Researcher: The target is a bacterial S-adenosylmethionine decarboxylase, or one domain of it: MARRWRHDSAGPMTFGMELILDLGGCAPEGISDAEVIRGYARELVKLIEMKPFGEPIIEHFGHDDPVTSGYTLVQLIETSSIVGHFSEKLGRAYLNIFSCRRFDSELALRFSADWFGSDEIRQTLIIR

The starting minibinder has 65 residues: MKSSRDKYFLKRFIKFLAYVFKDKGGEELYLKIKAKLLEEFQKTNFSSVDEPSDFLFDFYKRVKR

In silico complex, binder last:
Amino acid sequence: MARRWRHDSAGPMTFGMELILDLGGCAPEGISDAEVIRGYARELVKLIEMKPFGEPIIEHFGHDDPVTSGYTLVQLIETSSIVGHFSEKLGRAYLNIFSCRRFDSELALRFSADWFGSDEIRQTLIIR
Amino acid sequence: MKSSRDKYFLKRFIKFLAYVFKDKGGEELYLKIKAKLLEEFQKTNFSSVDEPSDFLFDFYKRVKR
């Protein structure tokens, strides 16, 4: 793609990074509590040294499908976002932490897992 | 004065502190920091705090330096 639109594709370019987390075995009292999720977004943004853009969006939906039923989190940050979906029935959290600035992804992963009490972590880190 | 949500935050944050300080600064450092956190947590009145999770992060920032 970058080859098609006069962007300099010859050298290495770090646009940013995206940490994709799939957390299993999450504490039910955490992933089913909007205020726990709000606190997560609030403190994660501070931890990765980003600036929030507005308040987090936290909504509960997906009632017709047990796999998708639960909270969804969207926290905009400058130039990027933190997004999460929480499956109450599966005890899982699916998180995307994307930033156009570098952040300590190992610290973010551990904070996220401990915040929700997860004992099963799958991660993918993408350098953009 | 201490809700179940406040205790949830404390419990999870202690695990995070273990990762940050025990693995990098040893068990003695971690235990010292944990004891200080528990003391401050006990003394804090969360009934008047807008965002109880901020207490934990502010503590973290102070001890991380």
């Amino acid at each position: 793609m970058a080859r098609r639109w006069r962007h300099d594709s010859a050298g290495p370019m770090t646009f940013g990074m995206e940490l994709i987390l799939d957390l299993g075995g999450c504490a039910p009292e955490g992933i089913s509590d909007a205020e726990v999720i709000r606190g997560y977004a609030r403190e994660l943004v501070k931890l990765i040294e980003m600036k929030p853009f507005g308040e987090p969006i936290i909504e509960h939906f997906g009632h017709d499908d047990p796999v998708t039923s639960g909270y969804t989190l969207v926290q905009l940050i400058e130039t990027s976002s933190i997004v999460g979906h929480f499956s109450e029935k599966l005890g899982r959290a699916y998180l995307n932490i994307f930033s156009c600035r570098r952040f300590d992804s190992e610290l973010a992963l551990r904070f996220s897992a401990d915040w929700f009490g997860s004992d099963e972590i799958r991660q993918t880190l993408i350098i953009r | 004065m201490k809700s179940s949500r406040d205790k949830y935050f404390l419990k999870r944050f202690i695990k995070f502190l273990a990762y940050v300080f025990k693995d990098k600064g040893g068990e003695e450092l971690y235990l010292k920091i944990k004891a200080k956190l528990l003391e401050e947590f006990q003394k804090t009145n969360f009934s008047s705090v807008d965002e109880p999770s901020d207490f934990l992060f502010d503590f973290y920032k102070r001890v991380k330096r």

Where do they meet?

Modeller: The binder's first and third helices cover a hydrophobic target patch formed by Val36, Leu47, Leu107, Phe111 and Trp115. Charged target residues border it, including Asp33, Arg42, Glu43, Lys46 and Asp114. All structures and outcomes here are computed, with no experimental measurement behind them.

Researcher: What does Glu51Asp/Phe57Ile do in the binder?

Modeller: The mutant ranks worse than the starting design, which remains the parent, meaning the best so far. In a loop, Asp51 turns the glutamate's contact with target Arg42 into a salt bridge. On helix 3, Ile57 keeps the ring's contacts with target Lys46 and Leu47 and adds Glu43 and Phe111. These gains don't explain the decline.

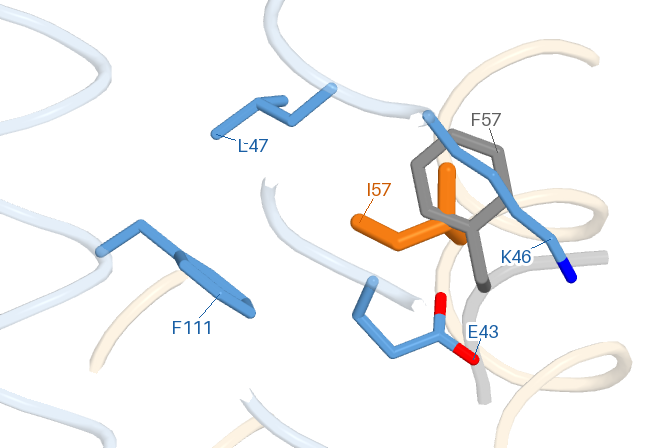
Phe57Ile, with the old side chain gray, the new one orange, and target Glu43, Lys46, Leu47 and Phe111 blue. Throughout, dashed lines are the polar contacts of just the one model drawn; the text counts only contacts that most of the models share.

Researcher: And Phe13Trp/Lys15Arg?

Modeller: It ranks better and becomes the parent. On helix 1, Phe13 has no consistent target contact, whereas Trp13 reaches target Phe111. Arg15 rests against target Asp114, as the lysine does. Elsewhere, binder Asp50 replaces Glu51 against target Arg42, forming a salt bridge. The larger indole may bury more hydrophobic surface, but neither substitution is tested alone.

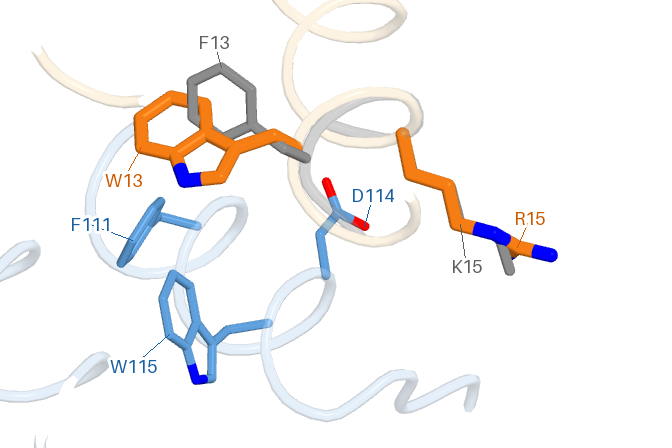
Phe13Trp/Lys15Arg beside target Phe111, Asp114 and Trp115.

Researcher: How does Arg15Glu/Phe16Leu fare?

Modeller: It ranks far worse than the new parent. The mutant cannot be placed reliably, so its contacts are unknown. The parent's Phe16 nestles among target Leu47, Leu107, Arg110 and Phe111, a space leucine may underfill, while Glu15 could repel target Asp114.

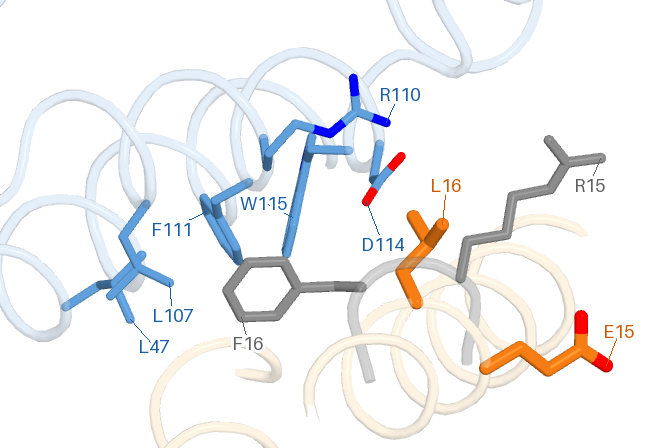
Arg15Glu/Phe16Leu laid onto the parent's pose, with target Leu47, Leu107, Arg110, Phe111 and Asp114.

Researcher: What about Arg12Gly/Phe57His?

Modeller: This ranks far worse, with no dependable binding geometry. Binder Arg12 lies against target Asp114 and Trp115; glycine removes that side chain and may loosen helix 1. His57 is more polar than phenylalanine and probably a poorer neighbour for target Leu47.

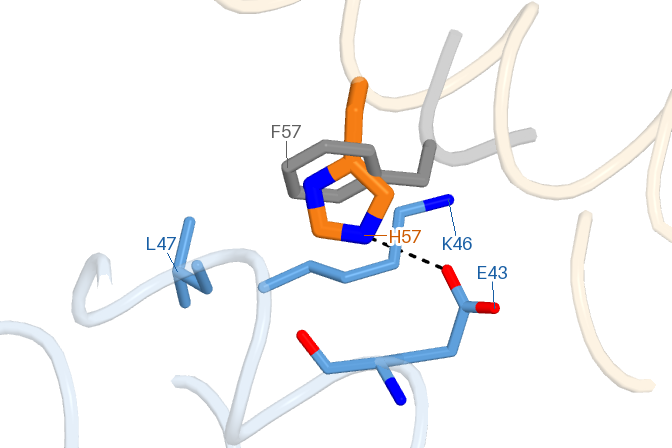
Phe57His near target Glu43, Lys46 and Leu47.

Researcher: And Arg5Asn/Asp54Leu?

Modeller: The pair ranks far worse, and its placement is uncertain. In the parent, Arg5 forms a salt bridge with target Asp33, and Asp54 pairs with target Arg42 and Lys46. Neutral replacements cannot preserve that charge pairing, which plausibly helps orient the helices.

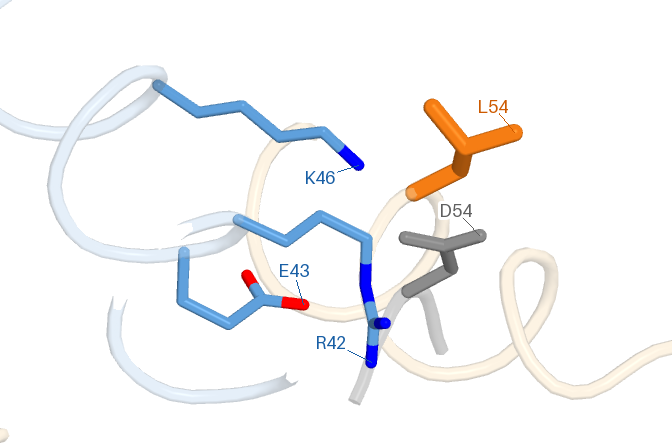
Asp54Leu with target Arg42, Glu43 and Lys46.

Researcher: What happens with Arg12Trp/Ser53His?

Modeller: It ranks far worse, leaving no trustworthy contacts to inspect. Trp12 gives up the positive charge beside target Asp114. Binder Ser53 sits against target Glu43, where a histidine ring might be too bulky.

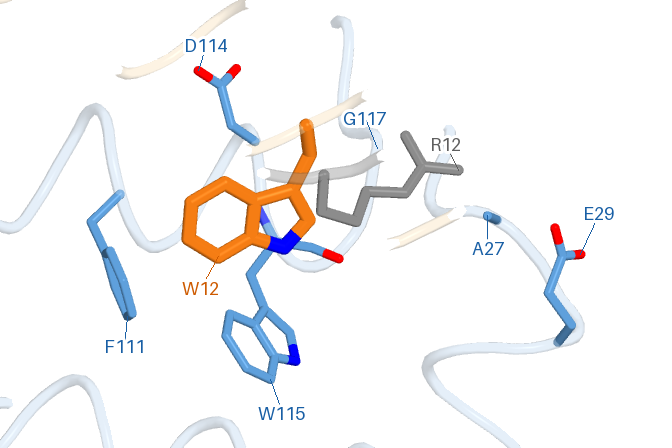
Arg12Trp among target Phe111, Asp114, Trp115 and Gly117.

Researcher: How about Asp54His/Tyr60Trp?

Modeller: That mutant ranks far worse, and the prediction cannot settle its position. His54 lacks the negative charge that complements target Arg42 and Lys46. Further along helix 3, Tyr60 leans on target Leu47, and a wider indole may fit there poorly.

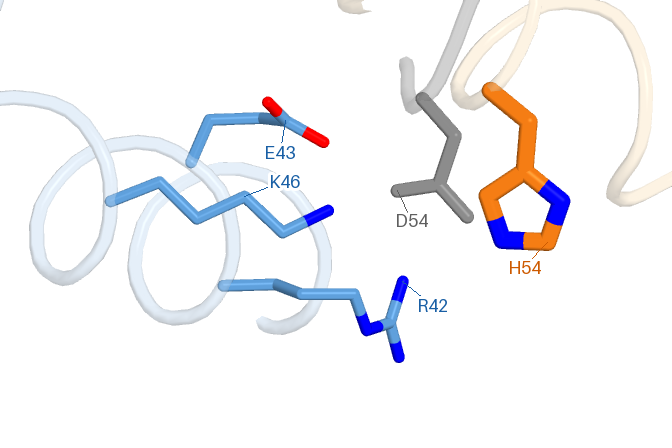
Asp54His beside target Arg42, Glu43 and Lys46.

Researcher: And Asp54Glu/Tyr60Trp?

Modeller: It also ranks far worse, again without a reliable complex. Keeping the charge at binder position 54 is therefore insufficient alongside Trp60. The longer glutamate might misalign with target Arg42 and Lys46 or approach the like-charged Glu43, or the shared tryptophan might account for both results.

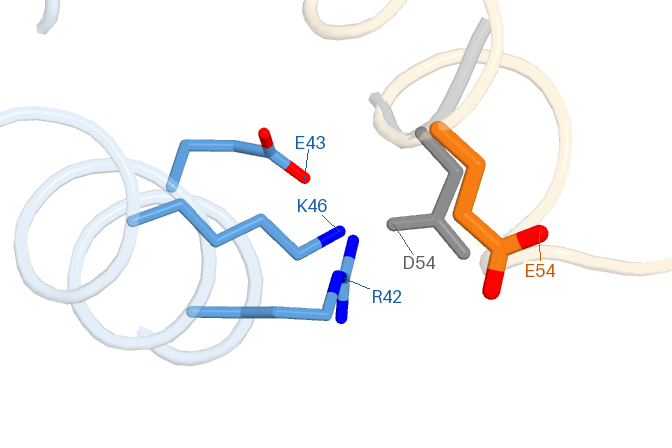
Asp54Glu near target Arg42, Glu43 and Lys46.

Researcher: Where does Arg12Glu/Phe57Trp land?

Modeller: Against the parent it ranks far worse, with its arrangement unresolved. Glu12 would put an acid beside target Asp114, inviting repulsion. Trp57 stays aromatic but may crowd target Lys46 and Leu47, where phenylalanine fits.

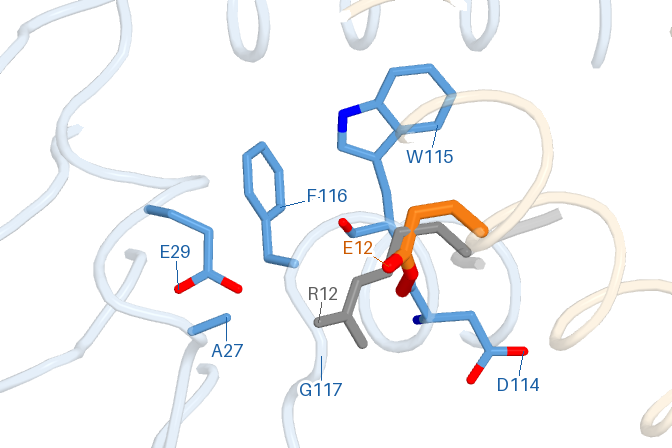
Arg12Glu with target Glu29, Asp114 and Trp115.

Researcher: What of Val49Ser/Tyr60Asn?

Modeller: It ranks far worse, and no placement is convincing. The parent's Val49, in a loop, only grazes target Glu35, while Tyr60 covers target Leu47. A short, polar asparagine would probably leave that leucine more exposed, though this pair cannot separate the effects.

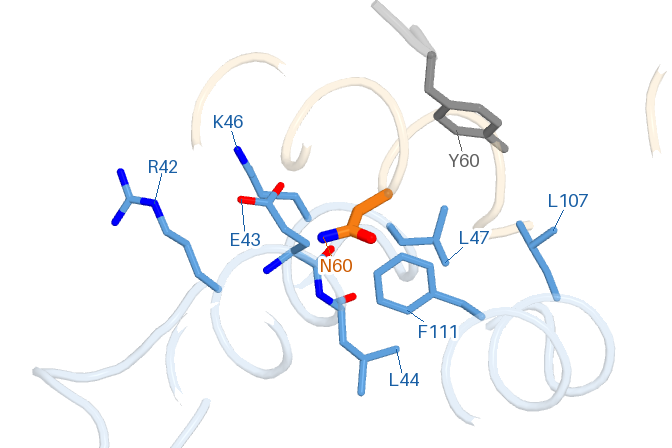
Tyr60Asn laid onto the parent's pose, with target Lys46, Leu47, Leu107 and Phe111.

Researcher: And Arg12Trp/Phe16Leu together?

Modeller: Together they rank far worse, and the new contacts cannot be read. Helix 1 loses both the arginine against target Asp114 and Trp115 and the ring against target Leu107 and Phe111. Each substitution has appeared in another poorly ranked pair, so either could be responsible.

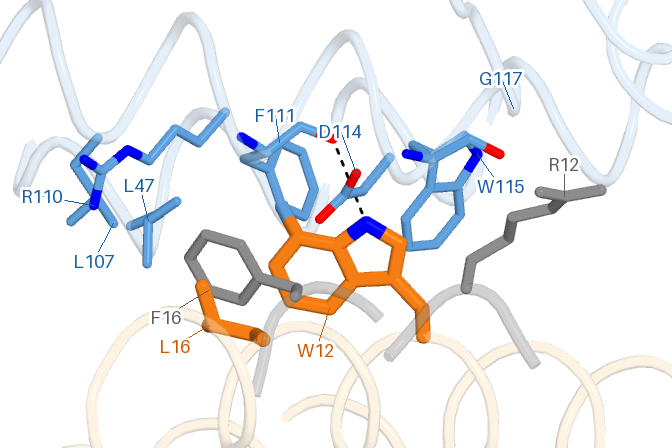
Arg12Trp/Phe16Leu among target Leu47, Leu107, Phe111, Asp114 and Trp115.

Researcher: How does Arg12Asn/Tyr60Trp compare?

Modeller: This one ranks far worse, with an ill-defined interface. Asn12 lacks arginine's reach and charge, which seem to suit target Trp115 and Asp114. However, Trp60 again replaces the tyrosine on target Leu47, confounding that reading.

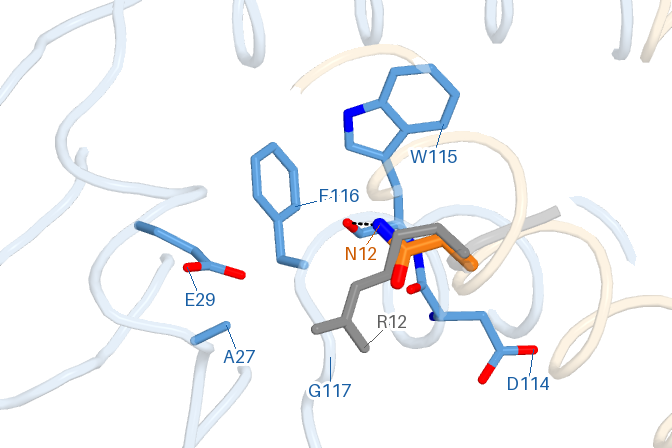
Arg12Asn near target Glu29, Asp114 and Trp115.

Researcher: What about Phe9Leu/Ser53Thr?

Modeller: The mutant ranks worse. On helix 1, Leu9 retains phenylalanine's contacts with target Val36 and Trp115. Thr53 hydrogen-bonds to target Glu43, which the serine also touches, and binder Arg15 loses contact with target Asp114. Leucine may cover the hydrophobic surface less fully, but the contacts offer no clear explanation.

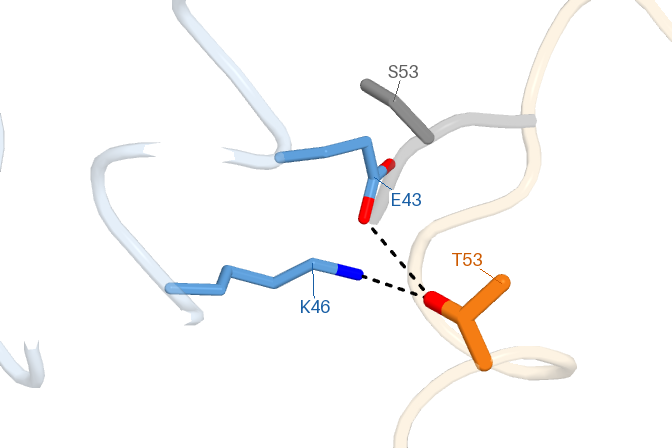
Ser53Thr beside target Glu43 and Lys46, with the parent laid onto the mutant's pose.

Researcher: And Arg12Leu/Tyr19Trp?

Modeller: It ranks far worse, and where it would sit is unclear. On helix 1, Tyr19 hydrogen-bonds to target Glu106 and lies along target Arg110. Tryptophan lacks the hydroxyl that probably makes that bond, and Leu12 offers target Asp114 no complementary charge.

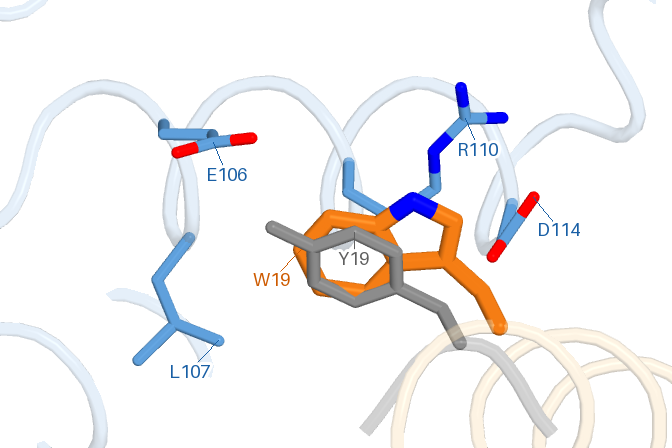
Tyr19Trp with target Glu106, Leu107, Arg110 and Asp114.

Researcher: What does Phe16His/Phe57Lys do?

Modeller: That combination ranks far worse and yields no credible complex. Both parent rings touch target Leu47, from different helices. Polar replacements probably suit this hydrophobic spot poorly, and Lys57 could also repel target Lys46.

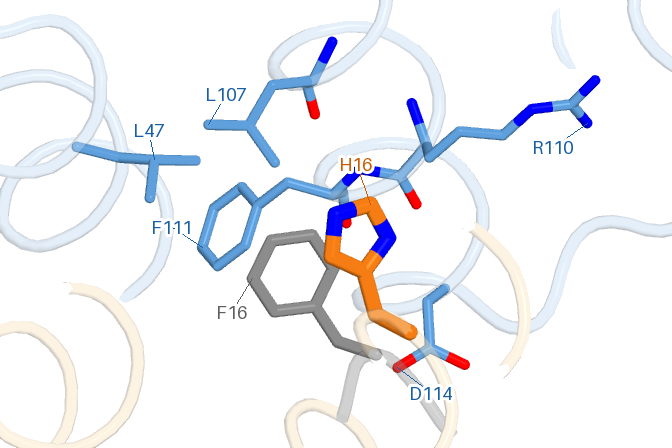
Phe16His among target Leu47, Leu107, Arg110 and Phe111.

Researcher: How about Gly25Lys/Val49Ser?

Modeller: It ranks better, and both loop substitutions are kept. Binder position 25 has no steady target contact before or after. Ser49 gives up valine's faint contact with target Glu35, and binder Asp50 loses its salt bridge to target Arg42. Contacts don't explain the gain; an effect on loop conformation is possible. Since Ser49 is tolerated here, Tyr60Asn looks the likelier problem in the earlier pair.

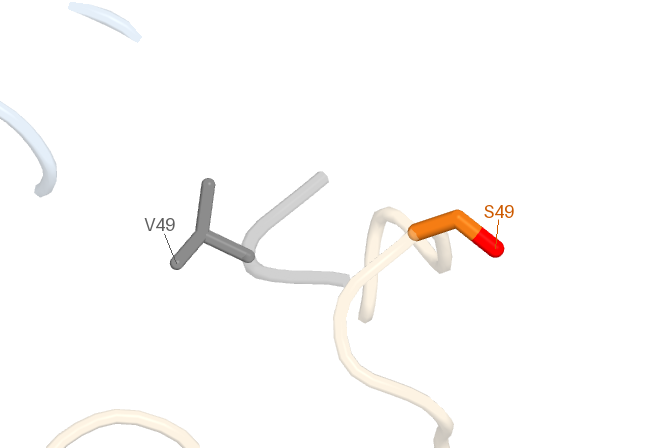
Val49Ser, with the parent laid onto the mutant's pose and no target residue close enough to draw.

Researcher: Which design is best overall?

Modeller: The one carrying Phe13Trp/Lys15Arg/Gly25Lys/Val49Ser, which ranks far better than the start and has a confidently predicted interface. Its sequence is: MKSSRDKYFLKRWIRFLAYVFKDKKGEELYLKIKAKLLEEFQKTNFSSSDEPSDFLFDFYKRVKR

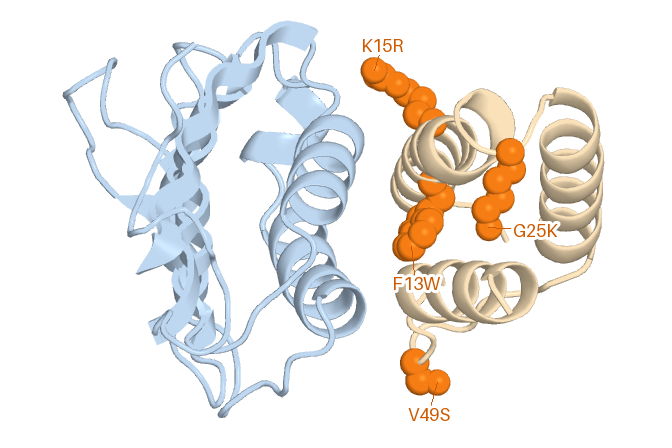
The final complex, with the target pale blue, the binder pale orange and side chains that differ from the start as orange spheres.

Researcher: So what does this target want from a binder?

Modeller: The predictions favor aromatic side chains over its hydrophobic patch: binder Phe9 on target Val36 and Trp115, binder Trp13 on target Phe111 and Trp115, and binder Phe16, Phe57 and Tyr60 around target Leu47.

At the rim, they favor matched polar groups. Binder Arg5 faces target Asp33, binder Arg12 and Arg15 flank target Asp114, and binder Asp54 pairs with target Arg42 and Lys46. Binder Tyr19 and the small Ser53 hydrogen-bond to target Glu106 and Glu43, respectively.

They disfavor mutants that remove or reverse those charges, or that make the rings at binder positions 16, 57 and 60 smaller, bulkier or more polar. Because substitutions come in pairs, each positional preference is an inference. The better-ranked designs preserve the central contacts and charges while varying the residues around them.